Q: What is the target, and where does the binder sit?

A: It is a Rieske 2Fe-2S domain-containing protein from Actinomycetes, possibly just one domain of it. The site is a patch of strands and adjoining loops, which the binder meets with two helices.

Q: The target sequence is: MRDRVVVGRSADLADGDRLVVDVDGTEIGVFRIGGELYAYGNYCVHAGGPVCQGMIINRVVERLDADGRSLGDAFSDDVHIVCPWHGYEYDLRTGAHPGDPRVRLRDYRVFEQGGEIVVEL

The starting binder is: GAEEQAERDERAYRRIAEENRAFLRNLLEAGFLDTLRNVFKYQVLKAGVEDTSREAFDRFVEFLRQ

Predicted structure:
């Protein structure tokens, strides 16, 4: 049986933001991206850095027209978090390092219920 | 003009470097230049600056080192 812990209110976590909470000795970051919630352990796979305190960015891509000509750089829909220690990046929707999907953050089930954010340990 | 735009761009690069100095200097000192460039492009586009070129990045790194 898995424990469920209320970690905050839905109204307090805006799109693009995070909450970092201590849940029974485990630091967990909860992110709202594109309206959906994602939860990860605050432990970077590289060296244990506090990845959930990192910088949230959209990946920048070169846009191309139908002929393959550059339309310049633009934001993609891919949202990454960048660990503040050594800059390891993780896709916030999957928890995976973009260069090697076997390198990934510990994830947790998270959902909203009755205006509250609930994390399942 | 072009000169005025370049001055506005430079002020934005300096502001981004100042506002994020500790984070960005960690990336620079650790040698994670691809990530640093990704973060640079993000911050610059977010600030409404179009110039994300390698030359602009090199200039940004100069400000970051100051």
């Amino acid at each position: 049986m898995r424990d469920r812990v209320v970690v905050g209110r839905s109204a307090d976590l805006a799109d693009g933001d995070r909450l970092v909470v201590d849940v029974d000795g485990t630091e967990i970051g909860v992110f709202r991206i594109g309206g959906e919630l994602y939860a990860y352990g605050n432990y970077c796979v590289h060296a244990g850095g506090p990845v959930c305190q990192g910088m949230i960015i959209n990946r920048v891509v070169e846009r191309l027209d139908a002929d393959g000509r550059s339309l310049g750089d633009a934001f993609s829909d891919d949202v990454h978090i960048v660990c503040p220690w050594h800059g390891y990046e993780y896709d916030l929707r999957t928890g995976a390092h973009p260069g090697d999907p076997r390198v990934r953050l510990r994830d947790y089930r998270v959902f909203e219920q009755g205006g509250e954010i609930v994390v399942e340990l | 003009g072009a000169e005025e735009q370049a001055e506005r761009d430079e002020r934005a690069y300096r502001r981004i470097a100042e506002e994020n100095r500790a984070f960005l200097r960690n990336l620079l000192e650790a040698g994670f230049l691809d990530t640093l460039r990704n973060v640079f492009k993000y911050q610059v586009l977010k600030a409404g600056v179009e110039d994300t070129s390698r030359e602009a990045f090199d200039r940004f790194v100069e400000f970051l080192r100051q």

How are designs judged?

A: Every structure and outcome here is computed, with no assay behind it. Each design is built on the best so far, the incumbent, and compared with it.

Q: Does L27->Y, in the binder's helix 1, strengthen or weaken the complex?

A: It is predicted to weaken it. L27 only grazes the target's C83, H86 and G87. With tyrosine the binder has no reliable placement, so contacts cannot explain the loss.

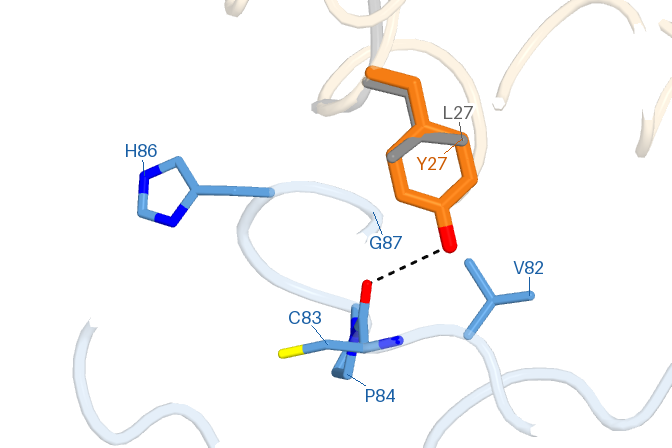
L27->Y near target V82, C83, P84, H86 and G87, with the old side chain gray, the new one orange and target residues blue. Only one of the repeated predictions is pictured each time, with dashes for its possible hydrogen bonds; the text follows the consensus of the predictions, so the two can differ.

Q: What is the predicted consequence of L24->F, F32->R and D34->R together?

A: Improvement, and a large one, making this the incumbent. In the binder's loop, F32 lay against target H86, whereas R32 hydrogen-bonds to that residue's backbone and both bonds to and rests on target Y88. Position 24 in helix 1 and position 34 in helix 2 make no lasting contact before or after. Binder L27, A30 and V39 gain packing on target G87, H86 and I57 respectively, while binder T35 loses its bond to G87's backbone. No single mutation can take the credit.

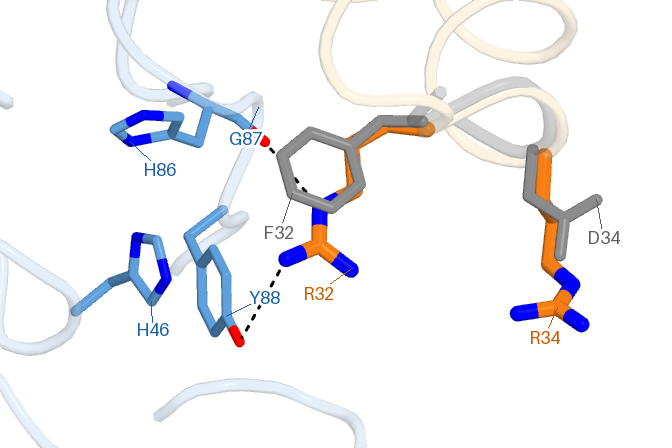
F32->R and D34->R with target H46, H86, G87 and Y88.

Q: Tell me whether R32->S affects binding.

A: It seems to: predicted binding improves, and this becomes the incumbent. Serine gives up target Y88 but keeps the bond to H86's backbone. Binder T35 and N38 regain hydrogen bonds to the target's G87 backbone and E89, and binder V39 reaches target V82. A small polar residue may let helix 2 settle better.

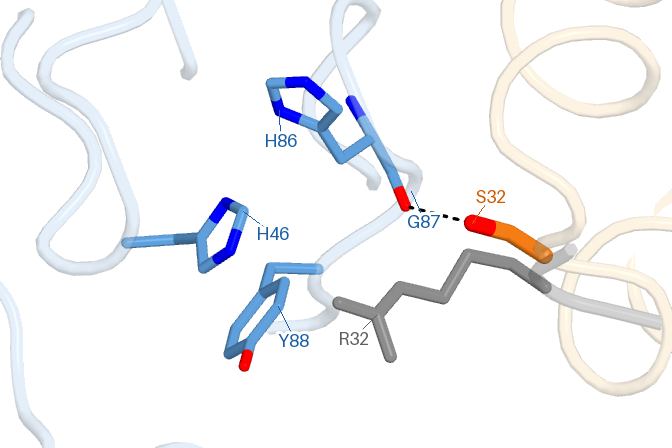
R32->S with target H46, H86, G87 and Y88.

Q: Is Y42->N, in helix 2, bad news for binding?

A: Yes, very bad news in the prediction. The tyrosine lies against target I57, N58 and F75. Asparagine still touches I57 and F75 and bonds to N58's backbone, but binder N38 loses target E89. A small amide probably cannot replace a broad ring on this largely hydrophobic surface.

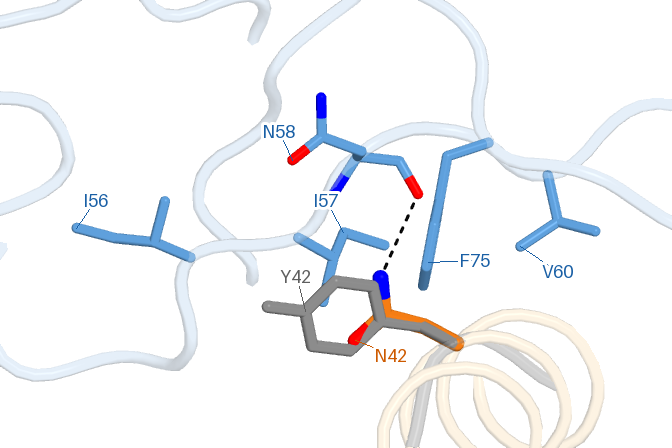
Y42->N with target I56, I57, N58, V60 and F75.

Q: How does the K41->E design bind compared with the incumbent?

A: More weakly, as modelled. Both side chains at this helix 2 position rest on target V60, and binder T35 gains target V82. Glutamate, however, brings negative charge near target D73, lysine's salt-bridge partner in the starting design, so repulsion may contribute.

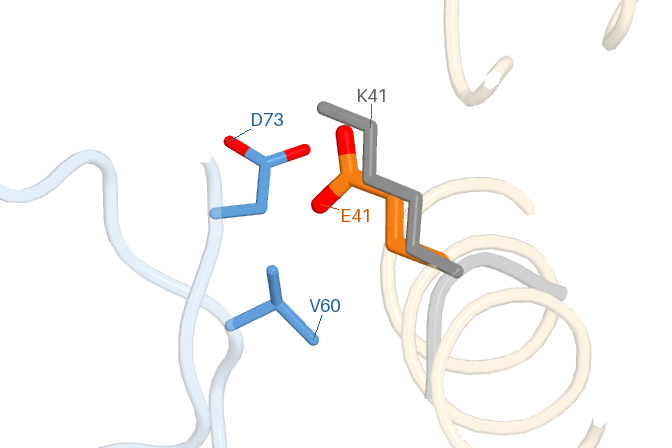
K41->E with target V60 and D73.

Q: Does Y42->S strengthen or weaken the complex?

A: The prediction is that it weakens it. Serine touches target I57 and bonds to N58's backbone but leaves F75, and binder F23 loses target G54. Again a hydrogen bond seems poor compensation for the ring. The contacts do not show why serine costs less than asparagine.

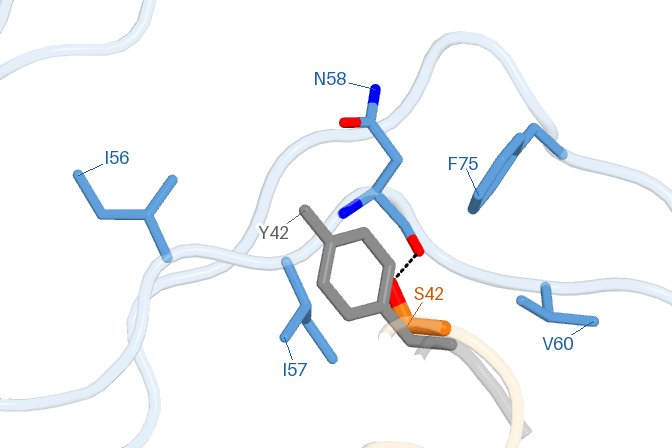
Y42->S with target I56, I57, N58, V60 and F75.

Q: What is the computed consequence of K41->R for binding?

A: Essentially none, so the incumbent stays. Arginine keeps lysine's contact with target V60 and adds a salt bridge to D73. A long, positive side chain seems acceptable here, though the bridge brings no clear gain.

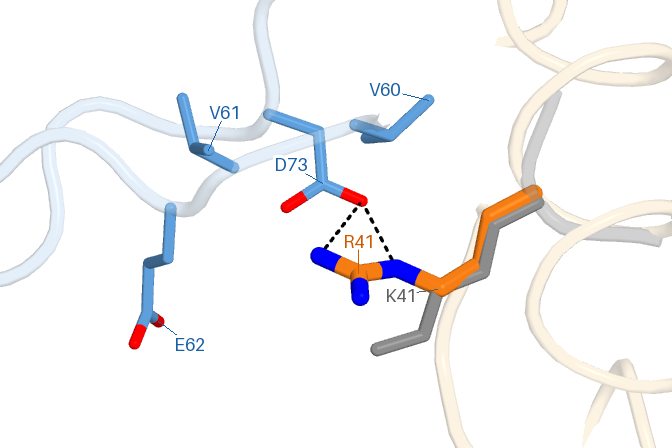
K41->R with target V60, V61, E62 and D73.

Q: Does K41->N affect binding?

A: Apparently so: modelled binding weakens. Asparagine touches target V60 just as lysine does, so the contacts leave this unexplained. With the glutamate result, it suggests that length or positive charge matters near target D73.

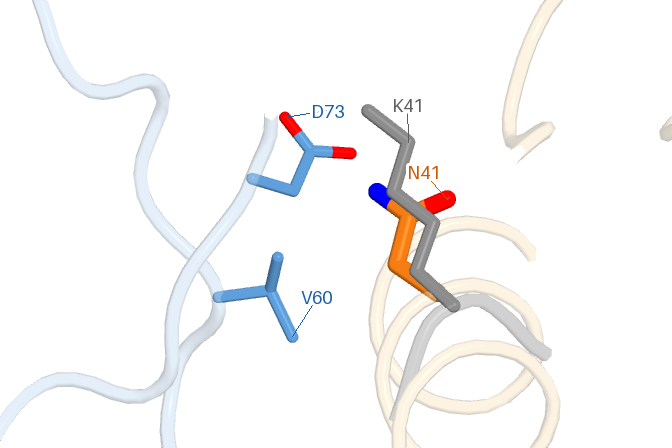
K41->N with target V60 and D73.

Q: Is N38->H, also in helix 2, bad news?

A: No, it is predicted to be good news, and this design becomes the incumbent. Asparagine offered only a hydrogen bond to target E89. Histidine keeps it, bonds to the backbone of target V60, and fits against I57, R59 and V60. Binder K41 also comes to rest on target D73. A flat ring that both donates and accepts hydrogen bonds seems suited to this mixed polar and hydrophobic spot.

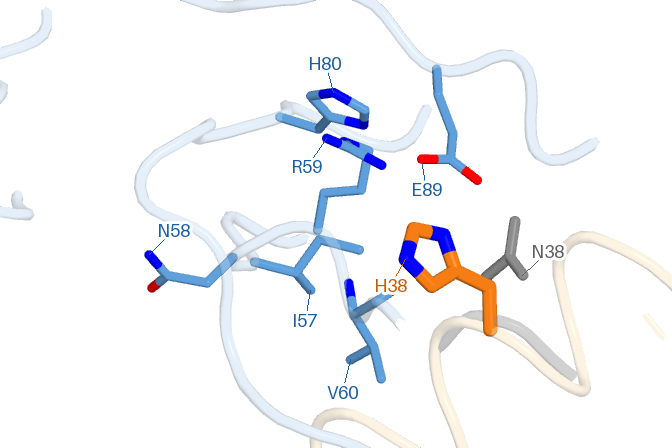
N38->H with target I57, N58, R59, V60, H80 and E89.

Q: How does F23->H compare with the incumbent?

A: It is expected to bind far more weakly. From helix 1, phenylalanine covers target G54, M55, V82 and P84. Histidine retains only G54 and M55, and binder L27 loses target G87. The smaller, more polar ring probably covers this greasy patch poorly.

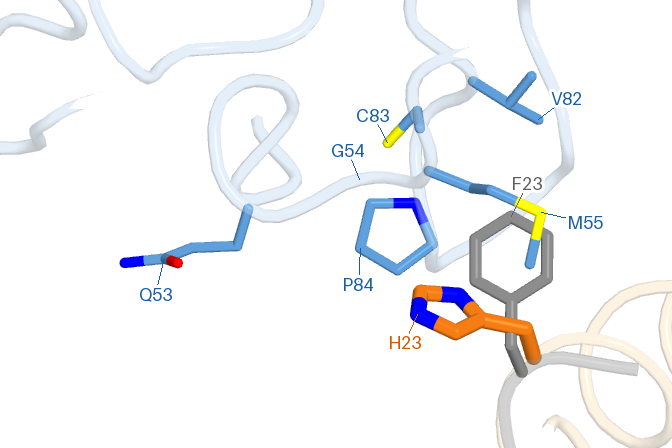
F23->H with target Q53, G54, M55, V82, C83 and P84.

Q: Does L45->Q, in helix 2, strengthen or weaken the complex?

A: It weakens it greatly in the prediction. Leucine nestles among target V60, D73, A74 and F75. Glutamine still touches D73 and F75 and bonds to D73's backbone, but gives up V60 and A74. Hydrophobic packing appears to be worth more than that bond.

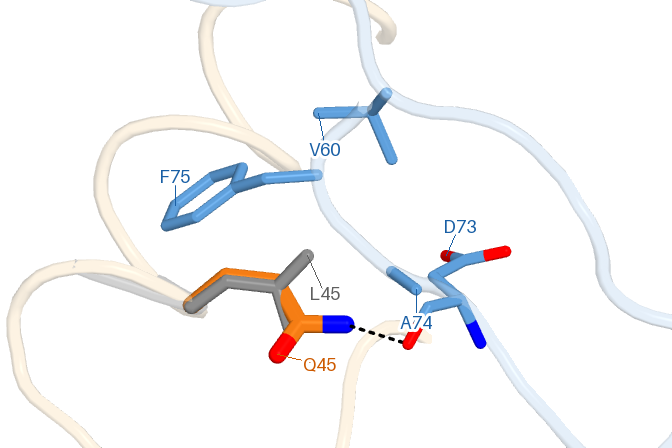
L45->Q with target V60, D73, A74 and F75.

Q: What is predicted for A30->L, in helix 1?

A: Decline, and a steep one. Either residue touches target H86. With leucine, binder N26 gains a bond to target W85's backbone, but binder N20, F23 and L27 lose target M55, G54 and G87 respectively. The added bulk may lever the helix out of position.

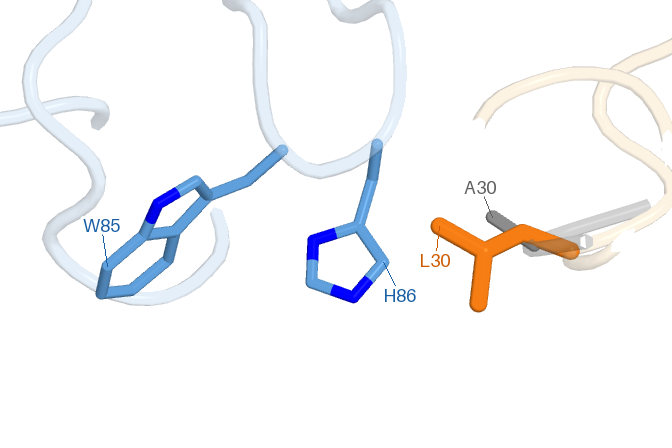
A30->L with target W85 and H86.

Q: Tell me whether L27->F affects binding.

A: It seems to: computed binding weakens. Leucine touches only target G87, while phenylalanine also reaches V82, P84 and H86. Yet binder N20 loses target M55. As tyrosine also fared worse here, a ring may be too large for the helix to sit well, however much it touches.

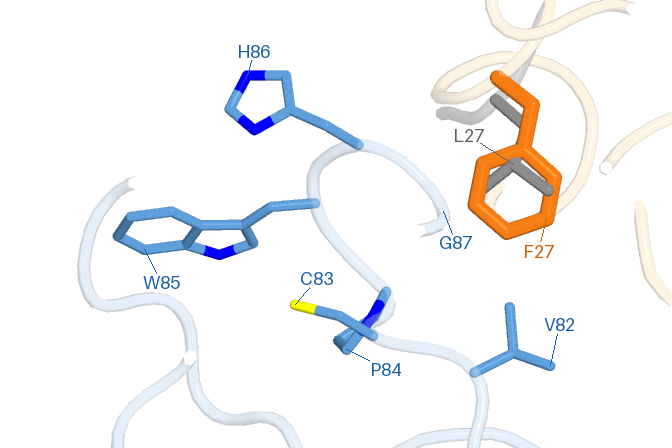
L27->F with target V82, C83, P84, W85, H86 and G87.

Q: Is H38->L bad news?

A: Yes, the predicted loss is large. Histidine's bonds to target E89 and the V60 backbone vanish, along with its snug packing. Leucine merely brushes R59 and E89, and binder K41 loses its packing on target D73. This spot apparently needs a side chain that can hydrogen-bond.

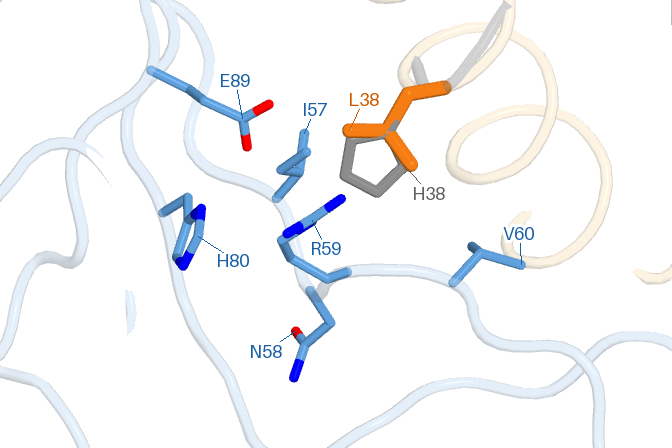
H38->L with target I57, N58, R59, V60, H80 and E89.

Q: With H38 present, how does K41->R compare with the incumbent?

A: It binds far more weakly, as modelled. In this incumbent, lysine lies against target V60 and D73 and forms a salt bridge with D73. Arginine keeps V60 and the bridge but loses the packing on D73, while binder H38 loses target I57, R59 and its bond to V60's backbone. Arginine was neutral beside N38, so it may be crowding the histidine a helical turn away.

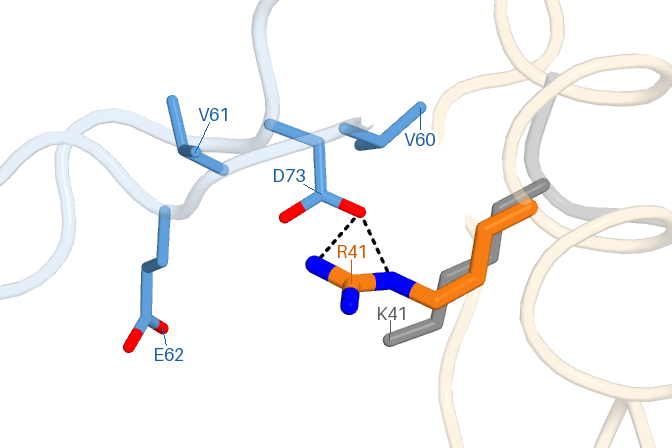
K41->R with target V60, V61, E62 and D73.

Q: Do N26->S, L45->A and K46->M together strengthen or weaken the complex?

A: They are predicted to weaken it greatly. In helix 1, N26 bonded to target P84's backbone. In helix 2, L45 sat among target V60, D73, A74 and F75, and K46 skimmed F75. The new design has no dependable pose, so its contacts are unknown. Shrinking L45 is a plausible cause, but no mutation is isolated.

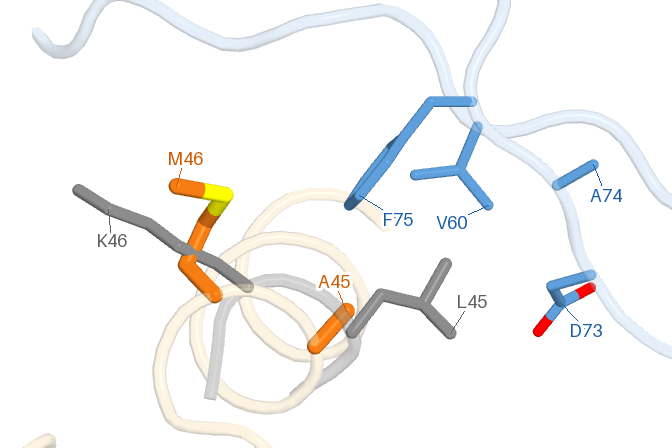
L45->A and K46->M with target V60, D73, A74 and F75.

Q: Which design is best overall?

A: The one carrying L24->F, F32->S, D34->R and N38->H. It is predicted to bind far better than the start, with a confidently modelled interface.

Its sequence is: GAEEQAERDERAYRRIAEENRAFFRNLLEAGSLRTLRHVFKYQVLKAGVEDTSREAFDRFVEFLRQ

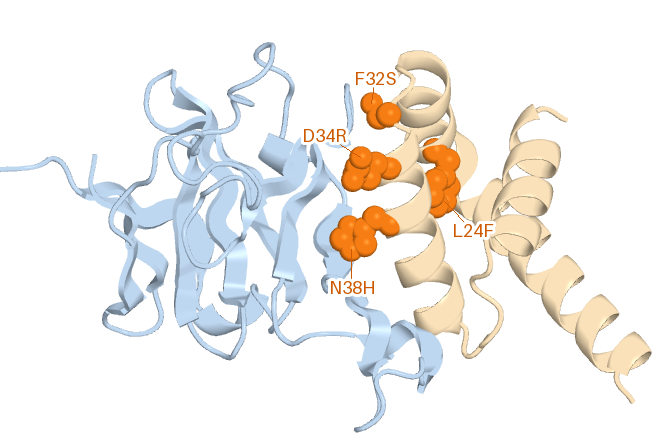
The whole final complex, with the target pale blue, the binder pale orange and side chains that differ from the start as orange spheres.

Q: What does this target want from a binder?

A: The predictions favor hydrophobic anchors: binder F23 over target M55, V82 and P84, Y42 against target I57 and F75, and L45 among target V60, A74 and F75. Between these, they favor histidine at binder position 38, bonding to target E89 and the V60 backbone, with lysine at 41 facing target D73. Along the target's H86 and G87, they favor modest side chains, namely binder L27, A30 and a hydrogen-bonding S32. The separate value of F24 and R34 is unknown.

They disfavor smaller or more polar replacements for the anchors, aromatic rings at 27, added bulk at 30 and leucine at 38. At 41, they disfavor acidic or short polar residues, and arginine once H38 is in place.